# Side chains at the interface of a minibinder and an acetyltransferase

The target was an acetyltransferase family protein from Micavibrio aeruginosavorus, possibly a single domain of it. The site under study combined several strands with neighboring loops and helices, and offered a mix of aromatic and charged side chains.

Target sequence: MPPSRSAAPITLRRARPSDCDALCGIEMRNFVHDRLSARQMASHMTNPNAEFWVATDRQTGMICGYVLVFFHAVRGARIYSVVADKAHRGKGIGRALMTKAITVTNARKTPRLWLEVRTRNKAAIALYEKLGFVPYRRVPAYYSDGADALKMLLNL

Starting binder, 66 residues: SIMKRLIAEQEQILEDLGIEKDEDAKELIEMHKEAEAAGDEKKFAKLQSDFPLFIMEYKMRKGSQN

Predicted complex (target, then binder):
């Protein structure tokens, strides 16, 4: 049977204060260090220089991922964090969130979007390359556990 | 000049944090110097607003996750 064309399995919307408990849960499951607190999350939801979007399961409404992008006046836009919750694999969450980041960056007329990713995260790097990101710098021992980062750039 | 003084203060902040040799930090300083040399007060002010964001984000170093 071909999949239904009536609905995508996830929907995207702006984060809102009622999401903070669920977002903190995602942080705890997906990060060891540098977790965003509920206070920081709420602050980013009203920050005019940030785009904070959640992916929700269409049928349950559960938050299954998020993306947070910071906009700089000259340096461009930076994806600070993009998370596809491990419990919701196979739904294209990472690609949808990255596509949203690109869309909001274009809407803000920002010609440069960059990110850092662990060099060992080959799946993420492959996805980002398919979206047009190009590596431009490797940063040794970037993460607190000593892992290297790959810096990647999308020119828009 | 005010702009040159601000650049020197930013360079001192980067040195105190031990990140003055970071390539992004150096690029940000160079952008400030270029704006100052050109007399581009609007771009300089925008870069001044970018500097504390750079510092905050550098300390976090979260990056993207799938």
């Amino acid at each position: 049977m071909p999949p239904s064309r009536s609905a995508a399995p996830i929907t995207l919307r702006r984060a809102r204060p009622s999401d903070c408990d669920a977002l903190c849960g995602i942080e705890m499951r997906n990060f060891v260090h540098d977790r965003l607190s509920a206070r920081q999350m709420a602050s980013h939801m009203t920050n005019p220089n940030a785009e904070f979007w959640v992916a929700t399961d269409r049928q349950t409404g559960m938050i299954c991922g998020y993306v947070l992008v910071f906009f700089h006046a000259v340096r461009g836009a930076r994806i600070y964090s993009v998370v596809a919750d491990k419990a919701h694999r196979g739904k294209g969450i990472g690609r949808a969130l990255m596509t949203k980041a690109i869309t909001v960056t274009n809407a803000r007329k920002t010609p440069r979007l960059w990110l850092e990713v662990r060099t060992r995260n080959k799946a993420a790097i492959a996805l980002y390359e398919k979206l047009g990101f190009v590596p431009y710098r490797r940063v040794p021992a970037y993460y607190s556990d000593g892992a290297d980062a790959l810096k990647m750039l999308l020119n828009l | 000049s005010i702009m040159k003084r601000l650049i020197a203060e930013q360079e001192q902040i980067l040195e105190d944090l031990g990140i003055e040799k970071d390539e992004d930090a150096k690029e940000l300083i160079e952008m400030h110097k270029e704006a100052e040399a050109a007399g581009d007060e609007k771009k300089f002010a925008k870069l001044q607003s970018d500097f504390p964001l750079f510092i905050m984000e550098y300390k976090m170093r979260k990056g993207s996750q799938n």

The binder met this site with its second and third helices and its C-terminal tail. Each mutant carried one swap made on the baseline, meaning the best design so far, and was compared with it. All structures and binding outcomes were estimated by computation, and none was measured.

## Polar side chains on the binder's helices

The first mutant, K46Y, replaced a helix 3 lysine that lay against the target's A73 and V74. With this swap, predicted binding suffered. The tyrosine kept the contact with A73 but lost V74, suggesting that a flexible chain followed this loop better than a rigid ring.

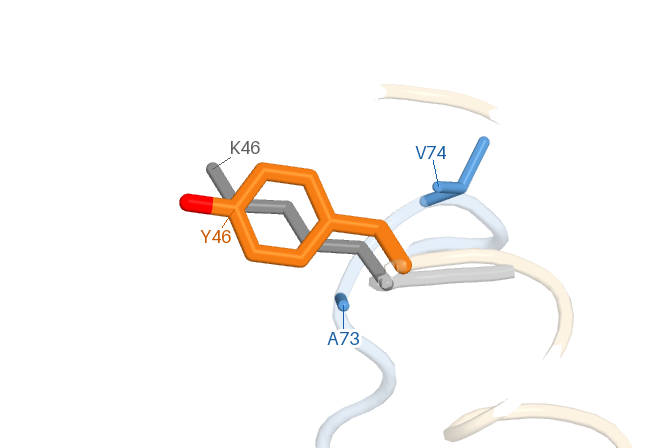
K46Y beside the target's A73 and V74, with the old side chain in gray, the new one in orange and target residues in blue. Each close-up shows one of several predicted models, with close polar atoms joined by dashes; the text goes by what most predictions agree on, which may be fewer bonds.

D50Y came one turn further along. The aspartate had rested on the target's H72, A73 and R75 and hydrogen-bonded to the backbone of A73, V74 and R75. In the model, this swap strongly disfavored binding, and no reliable pose emerged. A small carboxylate can accept hydrogen bonds from several backbone NH groups at once, an arrangement that tyrosine probably could not reproduce.

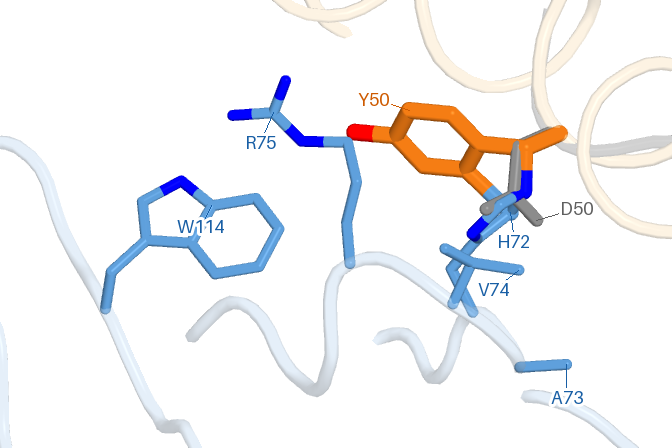
D50Y with the target's H72, A73, V74 and R75.

E23D shortened a helix 2 glutamate that leaned on the target's R137. Predicted binding was about equal to that of the baseline, which stayed unchanged. The aspartate still touched R137 and kept the negative charge, so the extra length apparently mattered little.

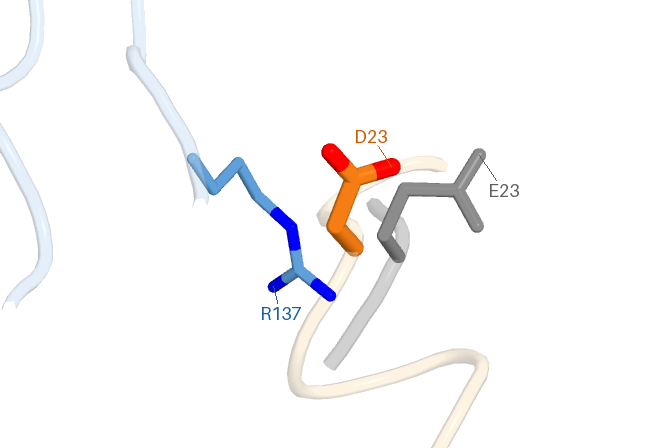
E23D next to the target's R137.

E57S altered a helix 3 glutamate that packed against the target's F70, hydrogen-bonded to H72 and formed a salt bridge with R78. Applied to the baseline, it disfavored predicted binding. Serine retained only the F70 contact. The binder's R61 now sat near the like-charged target R78, and its L28 lost touch with the target's R75. Serine seemingly lacked both the reach and the charge to serve this basic patch.

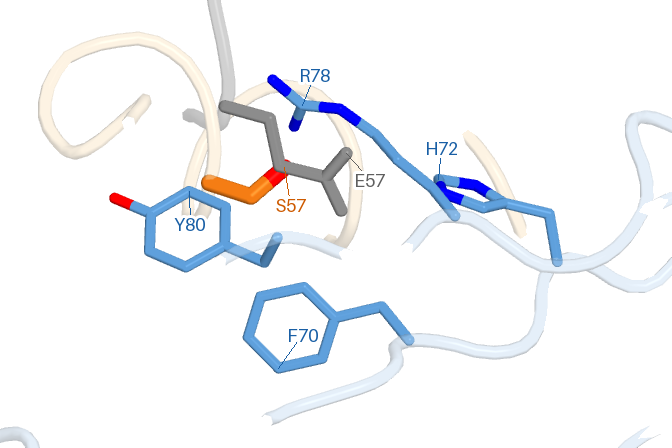
E57S among the target's F70, H72, R78 and Y80.

E57Y put an aromatic ring in place of the same glutamate, the partner of the target's F70, H72 and R78. This mutant's predicted affinity was far lower than the baseline's, and it could not be placed with confidence. Like serine, tyrosine offered R78 no counter-charge, and its bulk may have added crowding.

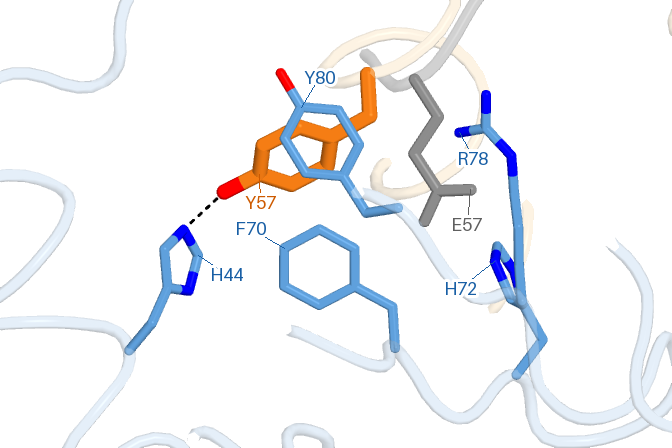
E57Y with the target's F70, H72, R78 and Y80.

## Around the target's F70 to R75 segment

L53M changed a helix 3 leucine that only grazed the target's F71 and H72. Here predicted binding improved, and the mutant became the baseline. Methionine settled against H72, probably because its longer, unbranched chain could reach a surface that leucine had barely met.

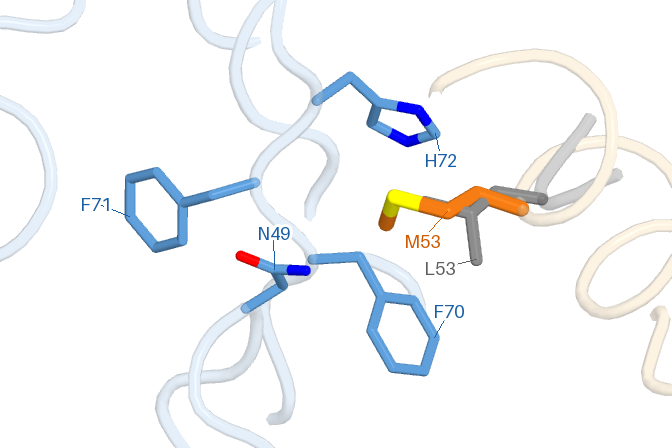
L53M near the target's N49, F70, F71 and H72.

M53Y then exchanged that methionine, which lay on the target's H72, for tyrosine. The swap strongly disfavored modelled binding. The ring still touched H72, and the binder's K62 gained a hydrogen bond to the target's D34 backbone. However, the binder's K43 lost the target's V74, and its D50 no longer packed on R75. The position seemed to need reach with flexibility, since the stiff ring apparently disturbed the neighboring contacts.

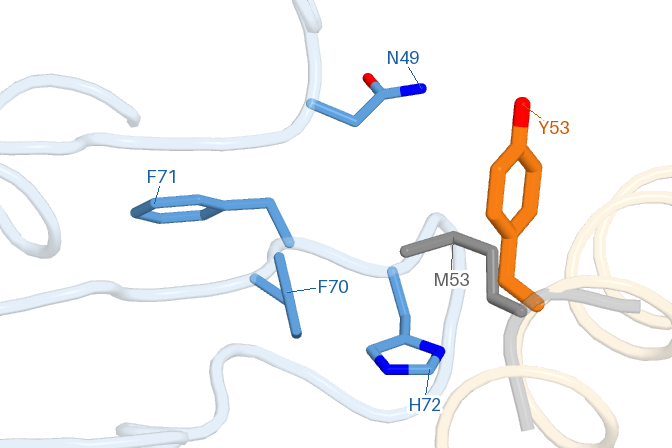
M53Y beside the target's F70, F71 and H72.

L28P replaced a helix 2 leucine that rested on the target's R75. Binding was predicted to be far worse than the baseline's, with no dependable pose. Proline lacks the backbone NH needed for helical hydrogen bonding, so it may have distorted the helix as well as removing the leucine's contact.

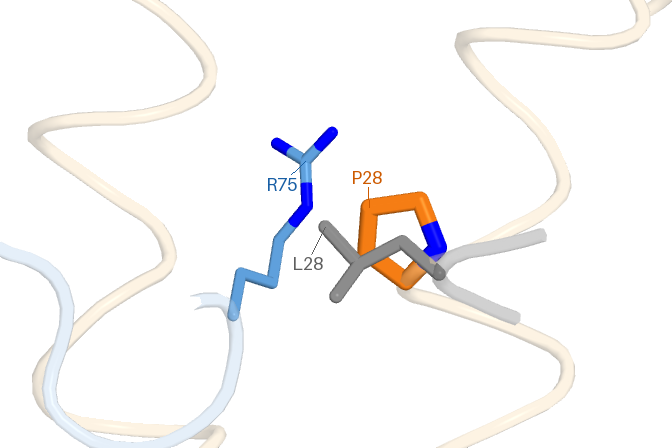
L28P and the target's R75.

D50Y was next tried on the baseline containing M53, where the aspartate still bonded to the target backbone from A73 to R75. Applied here, it again strongly disfavored predicted binding and gave no trustworthy pose. Better packing at position 53 apparently could not compensate for those hydrogen bonds.

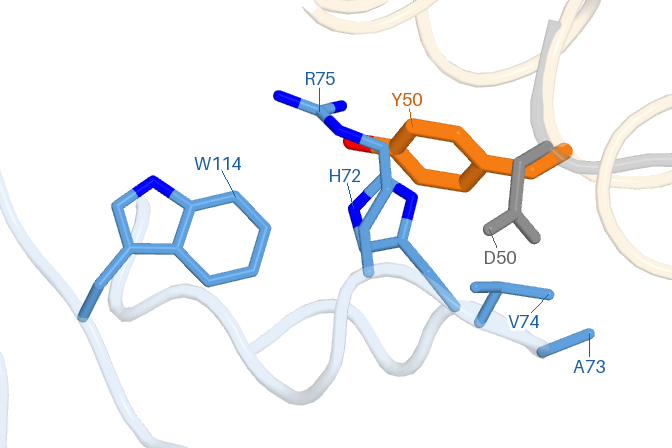
D50Y laid onto the earlier design's pose, with the target's H72, A73, V74 and R75.

D24W removed a helix 2 aspartate that formed salt bridges with the target's R137 and K151, while lying near the like-charged E116. The mutant's computed affinity was much lower than the baseline's. The pose shifted, and tryptophan lay against the target's H72, R75, R78 and W114. The binder's E27 gained a salt bridge to the target's R75, but binder residues L28 and D50 stopped packing on that arginine. The new aromatic contacts seemed a poor trade for the original charge pairing.

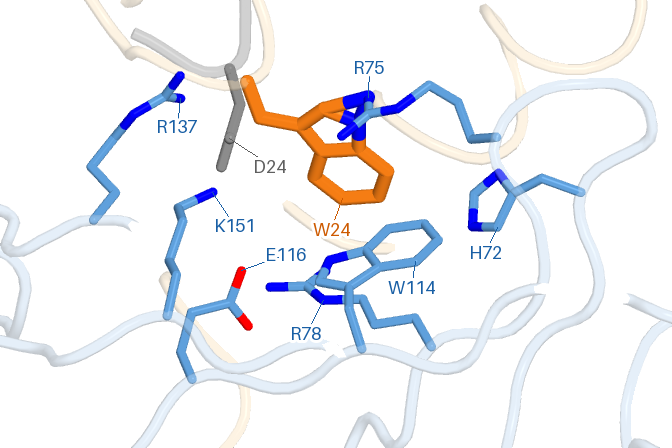
D24W with the target's H72, R75, R78, W114, R137 and K151.

## The binder's tail and the helix leading into it

G63H added a side chain to a tail glycine that lightly brushed the target's F31 and Y143. Predicted binding was essentially unaffected, so the baseline stood. Histidine only skimmed the target's D34 and R35, which suggested room for a side chain but little to gain from this one.

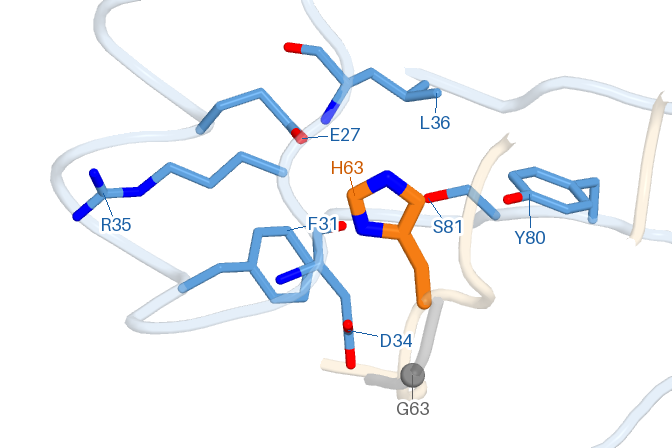
G63H near the target's F31, D34 and R35.

M56L changed a helix 3 methionine that packed against the target's H44 and F70. This swap disfavored binding in the model. Leucine made no consistent target contact. Elsewhere, the binder's E23 picked up the target's R137, and its K62 reached L36 and the D34 backbone, but these gains apparently fell short. As at position 53, methionine seemed to span a gap that leucine could not.

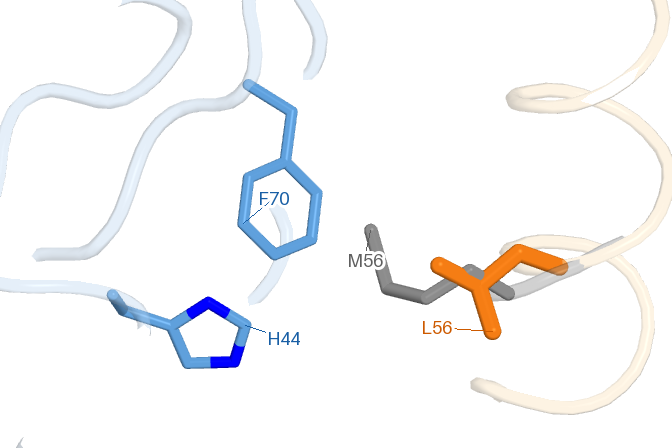
M56L with the target's H44 and F70.

D50N turned the aspartate bonded to the target's A73 to R75 backbone into an amide of similar size. Predicted binding fell far below the baseline's, and no convincing pose was found. Bulk alone therefore could not explain this position's sensitivity. Both asparagine and tyrosine lacked the charged pair of acceptor oxygens that the loop probably required.

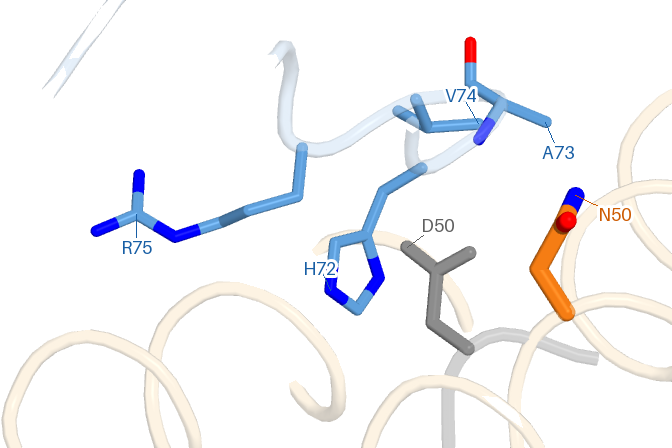
D50N beside the target's H72, A73, V74 and R75.

Q65I replaced a tail glutamine that lay on the target's F31. Applied to the baseline, it favored predicted binding and was carried forward. Isoleucine only just touched the target's S81, so the contacts did not explain the gain. Its preference for an extended backbone may have suited a tail running beside a strand.

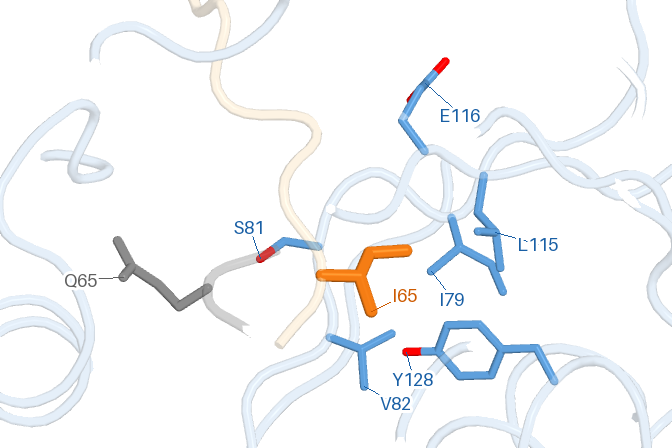
Q65I with the old binder laid onto the new pose, showing the target's S81, V82, L115 and Y128.

R61G removed an arginine side chain that packed on the target's Y142, at a position whose backbone hydrogen-bonded to Y80. This mutant's predicted affinity was higher, and it became the baseline. Glycine kept the Y80 bond. Further along the binder, K62 now packed on the target's Y143, G63 made a backbone hydrogen bond to Y80, and S64 met F31. Glycine's freedom at the helix exit probably let the tail lie more closely along the target.

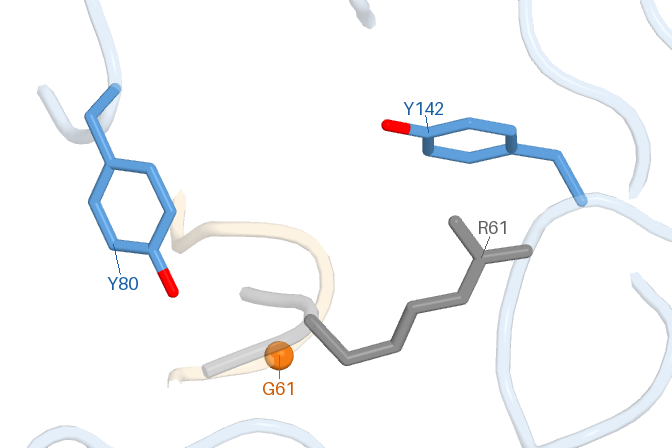
R61G near the target's Y80 and Y142.

N66L changed the binder's terminal asparagine. It had hydrogen-bonded to the target's N30 and A84 backbone, packed on F31 and V83, and used its own backbone to bond with V82 and N121. With this swap, predicted binding suffered greatly. The pose shifted, and leucine lay against the target's G94, A124 and Y128. Despite new contacts from the binder's E23, K59 and K62, its M53 lost the target's N49 and F71, and its M56 lost H44. The amide had probably helped hold the tail in register, which a hydrocarbon side chain could not do.

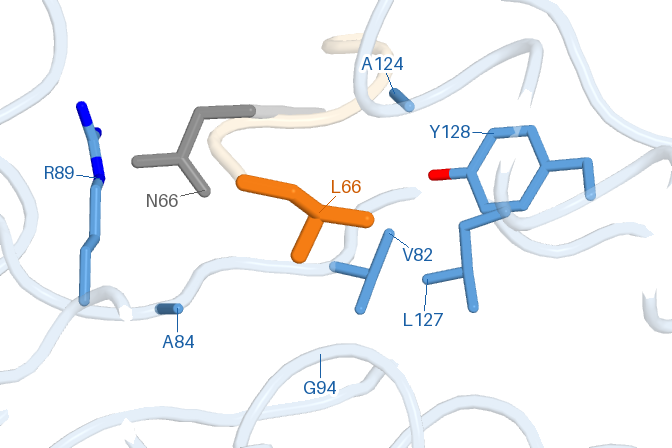
N66L with the target's V82, A84, G94, A124 and Y128.

## The interface as a whole

The best design combined L53M, Q65I and R61G. It was predicted to bind far better than the starting binder, with a confidently modelled interface.

Final binder: SIMKRLIAEQEQILEDLGIEKDEDAKELIEMHKEAEAAGDEKKFAKLQSDFPMFIMEYKMGKGSIN

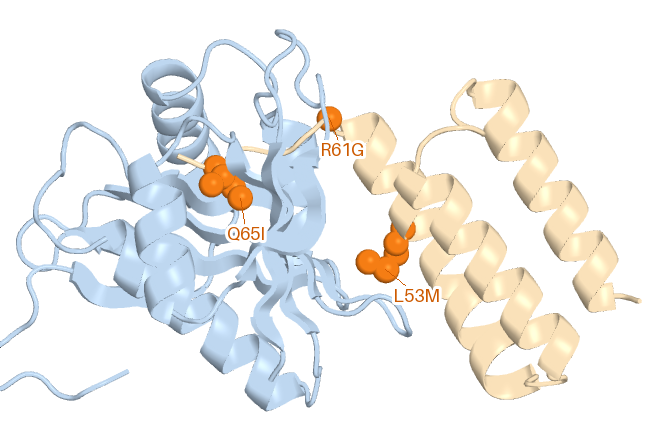
The whole final complex, with the target in pale blue, the binder in pale orange and the side chains that differ from the start as orange spheres.

The predictions favored acidic residues at three binder positions: D24 for the target's R137 and K151, D50 for the A73 to R75 backbone, and E57 for H72 and R78. They preferred methionine to leucine at binder positions 53 and 56, reaching toward the target's F70 to H72 segment and H44. They also supported keeping the binder's L28 against the target's R75, and its K46 against A73 and V74.

In the tail, the predictions favored glycine at 61, isoleucine at 65 and asparagine at 66. In the final model, the binder's S64 and N66 paired with the target backbone at Y80 and V82, while its I65 nestled among the target's S81, V82, L115, V117 and Y128. Binder positions 23 and 63 tolerated the one swap tried at each. The changes to avoid, by these predictions, were neutralizing the three key acids, placing large rings at 24, 46, 50, 53 or 57, putting proline into helix 2 at 28, and trading the terminal asparagine for leucine.